The binder covered a largely helical surface on pyruvate carboxylase subunit B from Archaeoglobales, where aromatic and aliphatic side chains lay among charged ones. It was an antibody Fv, and its heavy chain made the contacts. Every structure and binding outcome described here was predicted by computation, not measured.

Target sequence, possibly a single domain: MPLKDELIDKLGRMFDELVDKNITYERIQWEVDNFVYPYIGSYLAEGKLSKEEGKEIFQFCEMKLKEIKERLKG

Starting heavy and light chains: VH: EVQLQQSGPELVKPGASVKISCKASGYIKIISGENWVKQSPEKSLEWIGEMLLVLELVTYNQNFKAKATLTVDQSSSTAYMQLKSLTSEDSAVYYCARTEDDEDEYIPRSMDVWGTGTTVTVSS VL: DIQMTQSPASLSASVGATVTITCRTSENVKKKLAWYQQRQGKSPQLLVYAASNLADGVPSRFSGSGSGTQYSLKINSLQSEDVARYYCQHHIGTPLTFGGGTQLEIK

In silico complex, binder last:
């Protein structure tokens, strides 16, 4: 399985668990911005992820964050 | 409360490898960075690297990229650091450490939970 | 890499004294600075994070301060159990780096 697909799968489960544990949208966004995105950026800089793969990962995260924001407004 | 139990002391020969474990017990944050730190006999501290456990992604100090490999077994909540091509300069106490307090946004990358330490002695 | 210059390297003071350990950083760490205490034979323990926030359970005689490139750890009313080695560490980004340490002894 390509690294990009593994990361998207792990990220999906991460987001589901955060929501199940009632972590606030603002905290989830903060954690993603300060931990997840810097690691993805580092992997892009080292060539371990292509630019296209990084874009897919960032887009997946932003989609999930938007879904979480809308769900928690409920 | 998280506790980090490390594997016991290692006496090894030059050129060998060693794999140190760090087992977490108690509650563990979903987004958690596991750090590794070397303490020399002269008591200096050097950061080796961090693994973002949920994604199994790593960041290394450039000085340790050729020396250390970080891994994790999420099913047992056990992180590992392998040190290869050991020399006497690798003799040190090695710590795992992480941030588990999440009440304050300013805590990250300060380490409020430290492992018990693993002494590695490379015989000459 | 951010270089951390900690002073003094060693320090001896009487019980009841006030002591100050300093940490100068090679660039602005925006108060993302931690202090650790390591007693002989033990793992480090977090004392202060974000320059001035005391970790849970740390006695109020400890305090941290500073901004920019200059930070301090102050110990008021020094106690015998404060004999330890103290380290600063920035936590603004990777790589994380530590000061060289300060050994505190009782006269």
């Amino acid at each position: 399985m390509p690294l990009k697909d593994e990361l998207i799968d792990k990220l999906g489960r991460m987001f589901d668990e955060l929501v199940d544990k009632n972590i606030t949208y603002e905290r989830i966004q903060w954690e993603v911005d300060n931990f997840v995105y810097p690691y993805i950026g580092s992997y892009l800089a080292e060539g371990k992820l292509s630019k296209e793969e990084g874009k897919e990962i960032f887009q997946f995260c932003e989609m999930k964050l938007k879904e979480i924001k809308e769900r928690l407004k409920g | 409360e998280v506790q980090l139990q490390q594997s016991g002391p290692e006496l090894v020969k030059p050129g060998a490898s060693v794999k140190i474990s760090c087992k977490a017990s108690g509650y563990i944050k979903i987004i958690s960075g596991e750090n590794w730190v070397k303490q020399s006999p002269e008591k200096s501290l050097e950061w080796i690297g961090e693994m973002l456990l949920v994604l199994e992604l790593v960041t290394y100090n450039q000085n340790f990229k050729a020396k250390a490999t970080l891994t994790v077994d999420q099913s047992s909540s056990t992180a590992y650091m392998q040190l290869k091509s050991l020399t006497s300069e690798d003799s040190a106490v090695y710590y795992c450490a992480r941030t588990e307090d999440d009440e304050d946004e300013y805590i990250p990358r300060s380490m409020d939970v430290w492992g018990t330490g693993t002494t590695v002695t490379v015989s000459s | 890499d951010i270089q951390m210059t900690q002073s003094p390297a060693s320090l001896s003071a009487s019980v009841g004294a006030t002591v100050t350990i300093t940490c100068r950083t090679s660039e602005n760490v925006k108060k993302k600075l931690a202090w650790y205490q390591q007693r002989q034979g033990k793992s480090p323990q977090l004392l202060v994070y974000a320059a001035s926030n005391l970790a849970d359970g740390v006695p109020s005689r400890f305090s941290g301060s500073g901004s920019g490139t200059q930070y301090s750890l102050k110990i008021n009313s020094l106690q015998s159990e404060d004999v330890a080695r103290y380290y600063c560490q920035h936590h603004i980004g990777t790589p994380l780096t530590f000061g060289g340490g300060t050994q505190l002894e009782i006269k």

Residues are numbered sequentially along each chain, not by an antibody scheme. At the start, heavy CDR-H1 lay against target Met14, Leu18 and Phe35, CDR-H2 stretched from target Leu7 to Tyr39 and Tyr43, and CDR-H3 met target Arg27 and Trp30.

## Trial 1: heavy K29Q

This mutation neutralized Lys29 in CDR-H1, which sat near the similarly charged target Arg27. Predicted binding was weaker. The glutamine only grazed target Arg27 and Glu31. Heavy Asp101 gained a salt bridge to Arg27, but heavy Leu52, Asp102 and Glu105 lost contacts, which may have outweighed any relief from repulsion.

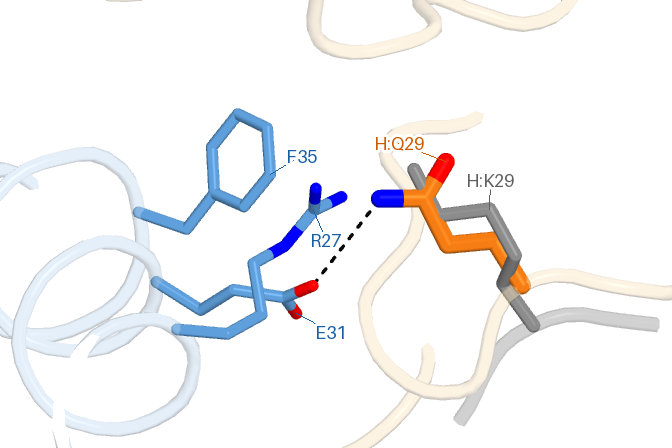
Heavy K29Q, with the old side chain in gray, the new one in orange, and target Arg27, Glu31 and Phe35 in blue. Throughout, dashed lines are the polar contacts of just the one model drawn; only those that persist from model to model count as bonds in the text.

## Trial 2: heavy R109L and D112N

In CDR-H3, Arg109 brushed target Asn34, while Asp112 had no steady target contact. The calculation strongly disfavored replacing the pair. The variant could not be placed confidently on the target, and the sparse original contacts did not explain why.

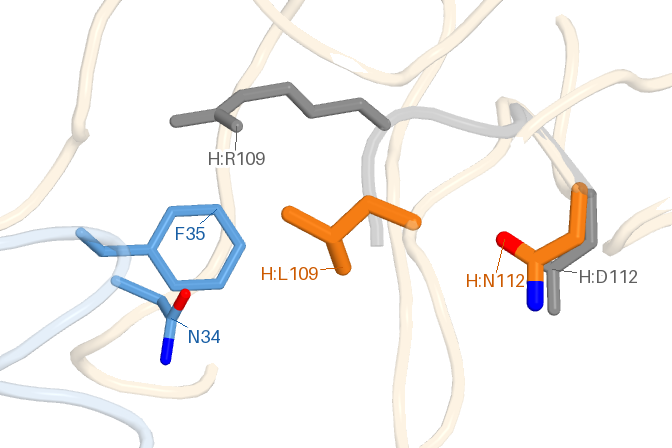
Heavy R109L and D112N, overlaid on the earlier pose near target Asn34 and Phe35.

## Trial 3: heavy I30N and L55F

Ile30 in CDR-H1 rested against target Glu17, Leu18 and Lys21, and Leu55 in CDR-H2 nestled among target Leu7, Lys10, Leu11 and Val36. With both mutated, predicted binding was much weaker, and no reliable complex emerged. Polar asparagine may have sacrificed hydrophobic contact, or phenylalanine may have crowded the leucine's site.

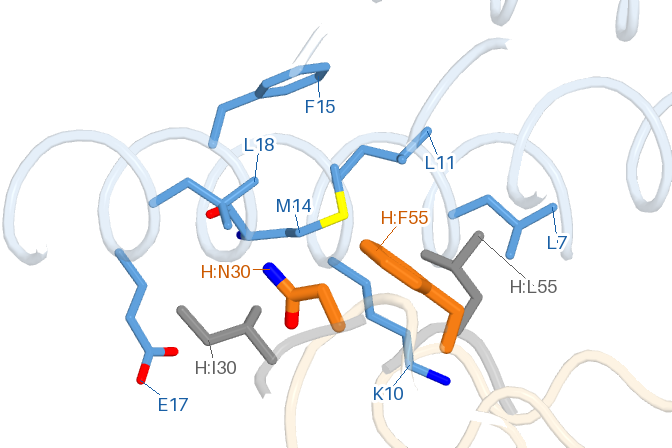
Heavy I30N and L55F, overlaid on the earlier pose near target Leu7, Leu11, Glu17 and Leu18.

## Trial 4: heavy V54I and L55W

These mutations enlarged CDR-H2 neighbors: Val54, which touched target Met14, and Leu55, beside target Leu7 and Leu11. The pair was heavily disfavored by the calculation, and its placement was uncertain. Too much bulk was a plausible cause, although neither mutation was tested alone.

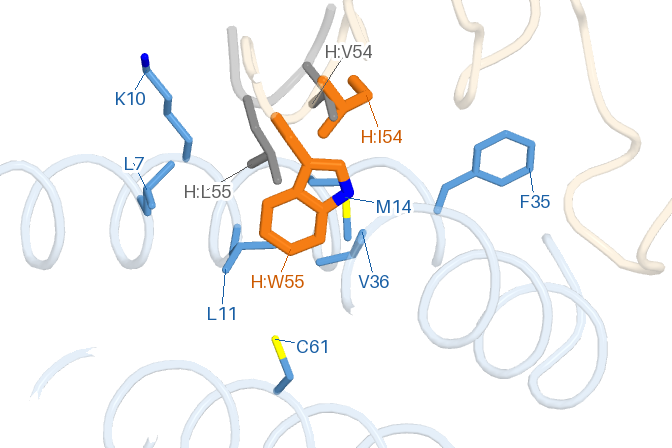
Heavy V54I and L55W, overlaid on the earlier pose near target Leu7, Leu11 and Met14.

## Trial 5: heavy E50A, L52E and P108V

In CDR-H2, Glu50 hydrogen-bonded to target Tyr39, and Leu52 touched target Phe35, Val36 and Tyr39. Pro108 in CDR-H3 leaned on target Trp30 and Phe35. Predicted binding became far weaker, with no dependable model of the interface. A charge in Leu52's hydrophobic surroundings could have been costly, as could losing Glu50's side-chain hydrogen bond or the proline's rigidity.

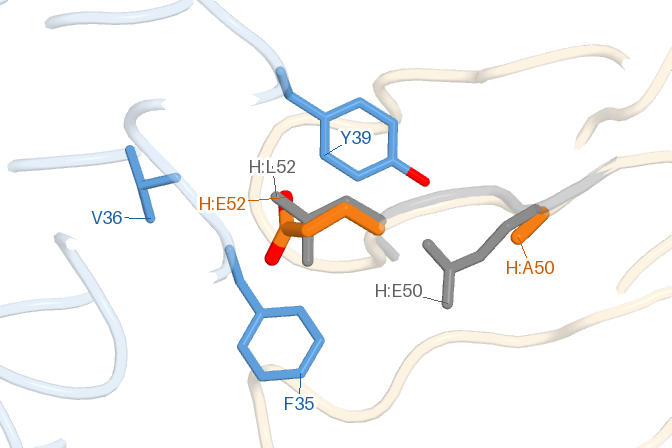
Heavy E50A and L52E, overlaid on the earlier pose near target Phe35, Val36 and Tyr39.

## Trial 6: heavy I30N, V58F and D102Y

Heavy Ile30 lay against target Glu17, Leu18 and Lys21. Val58 in CDR-H2 and Asp102 in CDR-H3 made backbone hydrogen bonds with target Tyr43 and Arg27, respectively. The calculation disfavored this variant by a wide margin and left its position unresolved. Lost isoleucine packing or poorly accommodated aromatic rings might have been responsible.

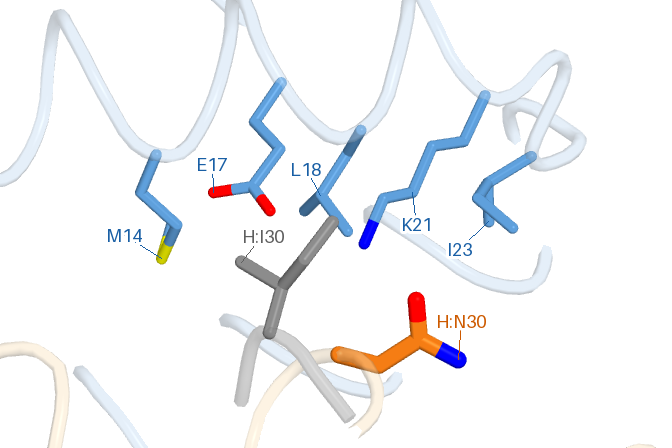
Heavy I30N with target Met14, Glu17, Leu18, Lys21 and Ile23.

## Trial 7: heavy I30N, L52I and L55W

This trial altered heavy Ile30 beside target Leu18, heavy Leu52 beside target Phe35 and Tyr39, and heavy Leu55 beside target Leu11. Much weaker predicted binding followed, without a trustworthy pose. Changing polarity, branching and size together probably spoiled the hydrophobic fit.

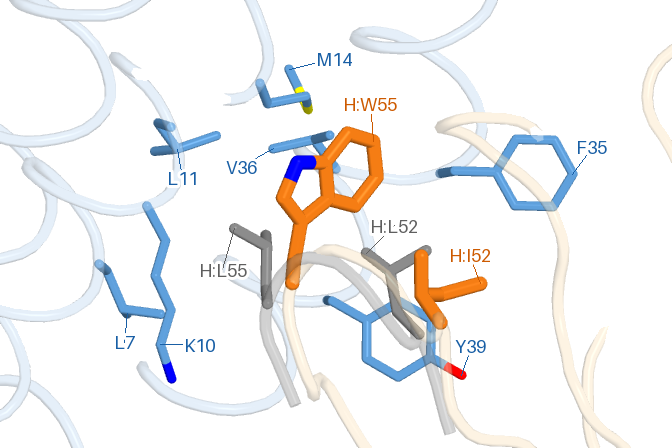
Heavy L52I and L55W, overlaid on the earlier pose near target Leu7, Leu11, Phe35 and Tyr39.

## Trial 8: heavy I31L, L57V and E105Q

Each heavy loop received a mutation. Ile31 contacted target Met14, Glu31 and Phe35; Leu57 contacted target Leu7, Tyr39 and Tyr43; and Glu105 lay along target Trp30. The combination was strongly disfavored by the calculation, and its contacts could not be established. The aliphatic swaps preserved hydrophobicity, so shape and reach may have mattered, though the lost charge could also have contributed.

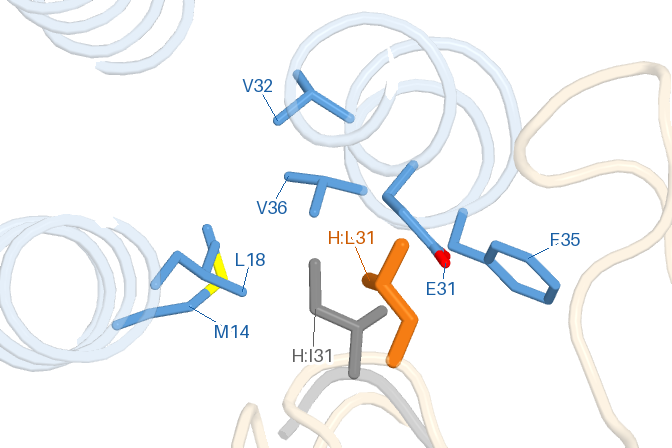
Heavy I31L, overlaid on the earlier pose near target Met14, Glu31 and Phe35.

## Trial 9: heavy L57M, D101P and D102S

Leu57 in CDR-H2 sat among target Leu7, Tyr39 and Tyr43. In CDR-H3, Asp101 had no steady partner, and Asp102 made a backbone hydrogen bond with target Arg27. Predicted binding was stronger, and this variant replaced the starting design as the running best.

Heavy Met57 kept the leucine's contacts and added target Ile40. Heavy Pro101 settled against target Glu31 and Phe35, while heavy Ser102 only skimmed target Arg27 and Trp30. Proline may have helped by replacing a negative charge near the target's glutamate with a rigid, nonpolar ring, but its effect was not isolated.

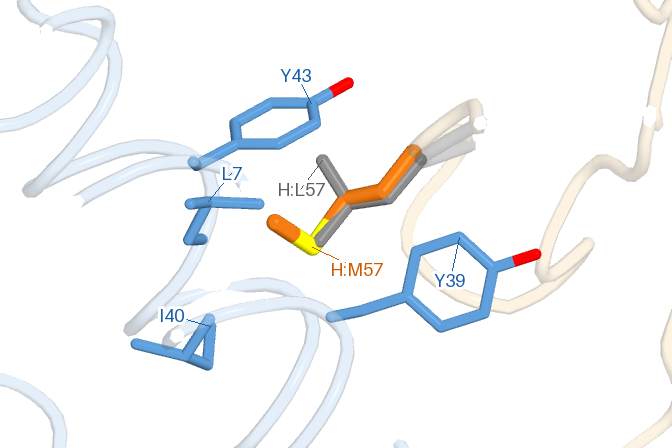
Heavy L57M with target Leu7, Tyr39, Ile40 and Tyr43.

## Trial 10: heavy I31V

The mutation trimmed one carbon from heavy Ile31, which touched target Met14, Glu31 and Phe35. Compared with the running best, predicted binding weakened. Valine kept the same partners, and heavy Leu55 gained contact with target Val36, so the contacts alone did not explain the loss. The smaller side chain perhaps filled the space less snugly.

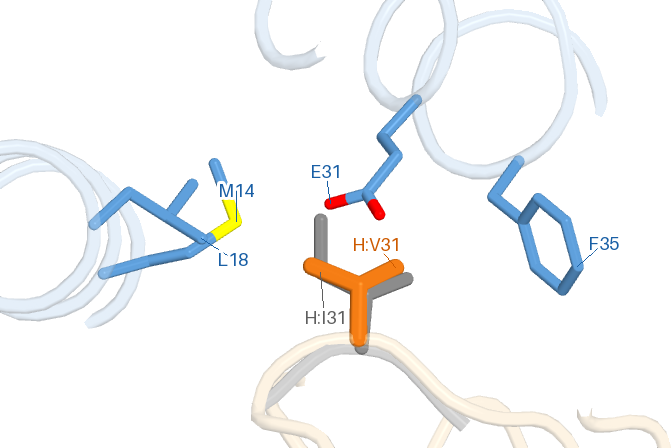
Heavy I31V with target Met14, Leu18, Glu31 and Phe35.

## Trial 11: heavy G33I and E105S

Gly33 in CDR-H1 made no consistent target contact, while Glu105 in CDR-H3 rested on target Trp30. The calculation favored the pair, and both mutations were carried forward.

Heavy Ile33 now reached target Phe35 and Tyr39, and heavy Ser105 formed a backbone hydrogen bond with target Arg27. Covering the aromatic rings and adding that bond plausibly made up for the loss of heavy Glu50's backbone hydrogen bond with target Tyr39.

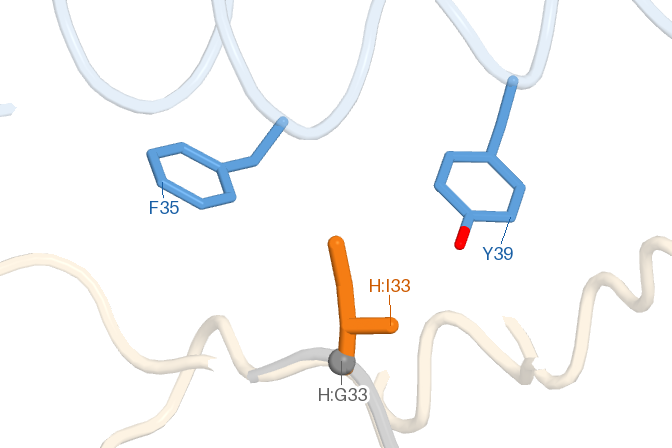
Heavy G33I with target Phe35 and Tyr39.

## Trial 12: heavy I33V, M57L and R109L

Heavy Ile33 touched target Phe35 and Tyr39, heavy Met57 touched target Leu7, Tyr39, Ile40 and Tyr43, and heavy Arg109 had no stable partner. Predicted binding was essentially unchanged, so the running best stayed.

Heavy Val33 lost target Phe35, heavy Leu57 kept all of methionine's partners, and heavy Leu109 remained unengaged. New contacts from heavy Ile31 to target Val36 and heavy Leu55 to target Leu7 may have compensated. The result suggested that methionine was not essential and that R109L could be tolerated, at least in this setting.

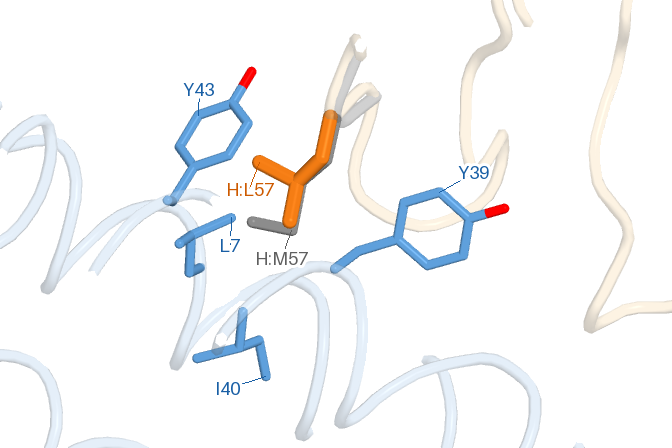
Heavy M57L with target Leu7, Tyr39, Ile40 and Tyr43.

## Trial 13: heavy T99I and P108Y

In CDR-H3, Thr99 lightly brushed target Phe35, and Pro108 lay against target Trp30. The calculation had no clear preference, and neither mutation was kept. Heavy Ile99 still only grazed Phe35, while heavy Tyr108 met Phe35 instead of Trp30, apparently an even trade.

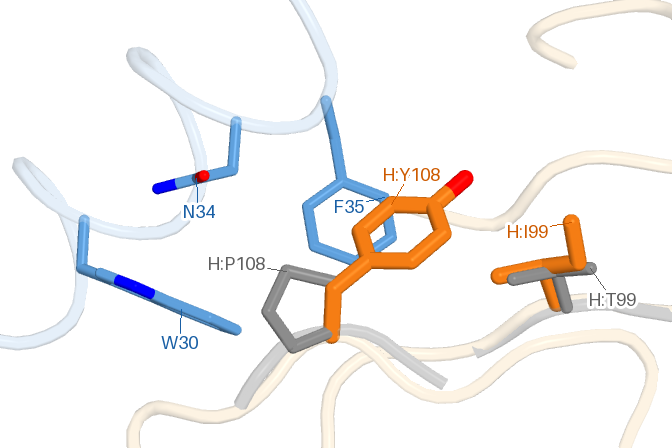
Heavy T99I and P108Y with target Trp30, Asn34 and Phe35.

## Trial 14: heavy T59I

Thr59 in CDR-H2 made only glancing contact with target Tyr39 in the running best. Isoleucine gave stronger predicted binding and was retained. It pressed against target Tyr39 and Ser42, probably because a larger, nonpolar side chain covered that patch better. Heavy Leu55 also gained a backbone hydrogen bond with target Lys10, and heavy framework Lys65 regained a salt bridge with target Glu46.

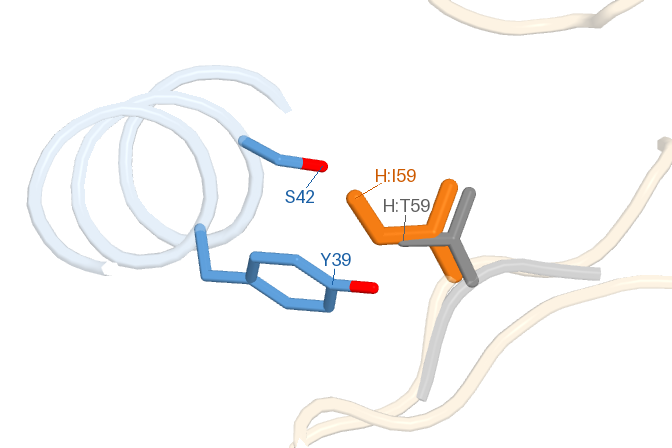
Heavy T59I with target Tyr39 and Ser42.

## Trial 15: heavy I31M, L55R and S102N

Heavy Ile31 contacted target Met14, Glu31 and Phe35. Heavy Leu55 lay against target Lys10 and Leu11, and heavy Ser102 by now had a backbone hydrogen bond with target Arg27. Predicted binding fell sharply, leaving no convincing pose. Arginine beside the target's lysine and leucine was a likely mismatch, although the other mutations could have shared the blame.

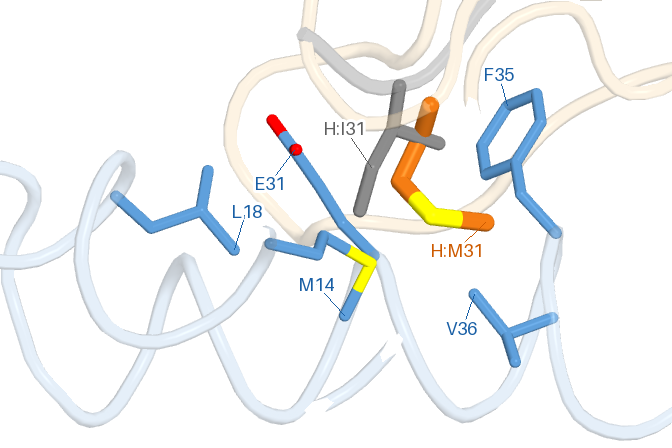
Heavy I31M, overlaid on the earlier pose near target Met14, Glu31 and Phe35.

## What the predictions favored

The overall best design came from trial 14 and carried heavy G33I, L57M, T59I, D101P, D102S and E105S, with the light chain unchanged. Its interface was confidently modelled, and its predicted binding was much stronger than that of the starting design.

Final heavy and light chains: VH: EVQLQQSGPELVKPGASVKISCKASGYIKIISIENWVKQSPEKSLEWIGEMLLVLEMVIYNQNFKAKATLTVDQSSSTAYMQLKSLTSEDSAVYYCARTEPSEDSYIPRSMDVWGTGTTVTVSS VL: DIQMTQSPASLSASVGATVTITCRTSENVKKKLAWYQQRQGKSPQLLVYAASNLADGVPSRFSGSGSGTQYSLKINSLQSEDVARYYCQHHIGTPLTFGGGTQLEIK

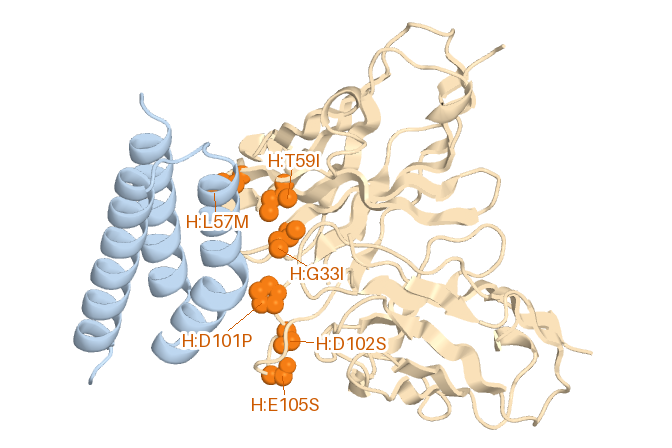
The whole final complex, with the target in pale blue, the binder in pale orange and the mutated side chains as orange spheres.

The predictions favored close-fitting, nonpolar coverage around target Phe35 and Tyr39, supplied by heavy Ile31, Ile33, Leu52, Ile59 and Pro101. Single mutations gave the clearest evidence: isoleucine was preferred to valine at heavy 31 and to threonine at heavy 59. Aliphatic residues at heavy 30, 54 and 55 covered target Leu18, Met14 and Leu11, while either methionine or leucine appeared to suit heavy 57.

Around that core, the favored design had a hydrogen bond from heavy Glu50 to target Tyr39 and a salt bridge from heavy Lys65 to target Glu46. Small serines at heavy 102 and 105 made backbone hydrogen bonds with target Arg27, and the rings of heavy Tyr106 and Pro108 met target Trp30.

The calculation disfavored glutamine at heavy 29, even though it removed an apparent repulsion. It also disfavored every combination containing asparagine at heavy 30, glutamate at heavy 52, or an aromatic residue or arginine at heavy 55. Those three positions were never changed alone, but the predictions supported keeping them aliphatic and close to their original shape.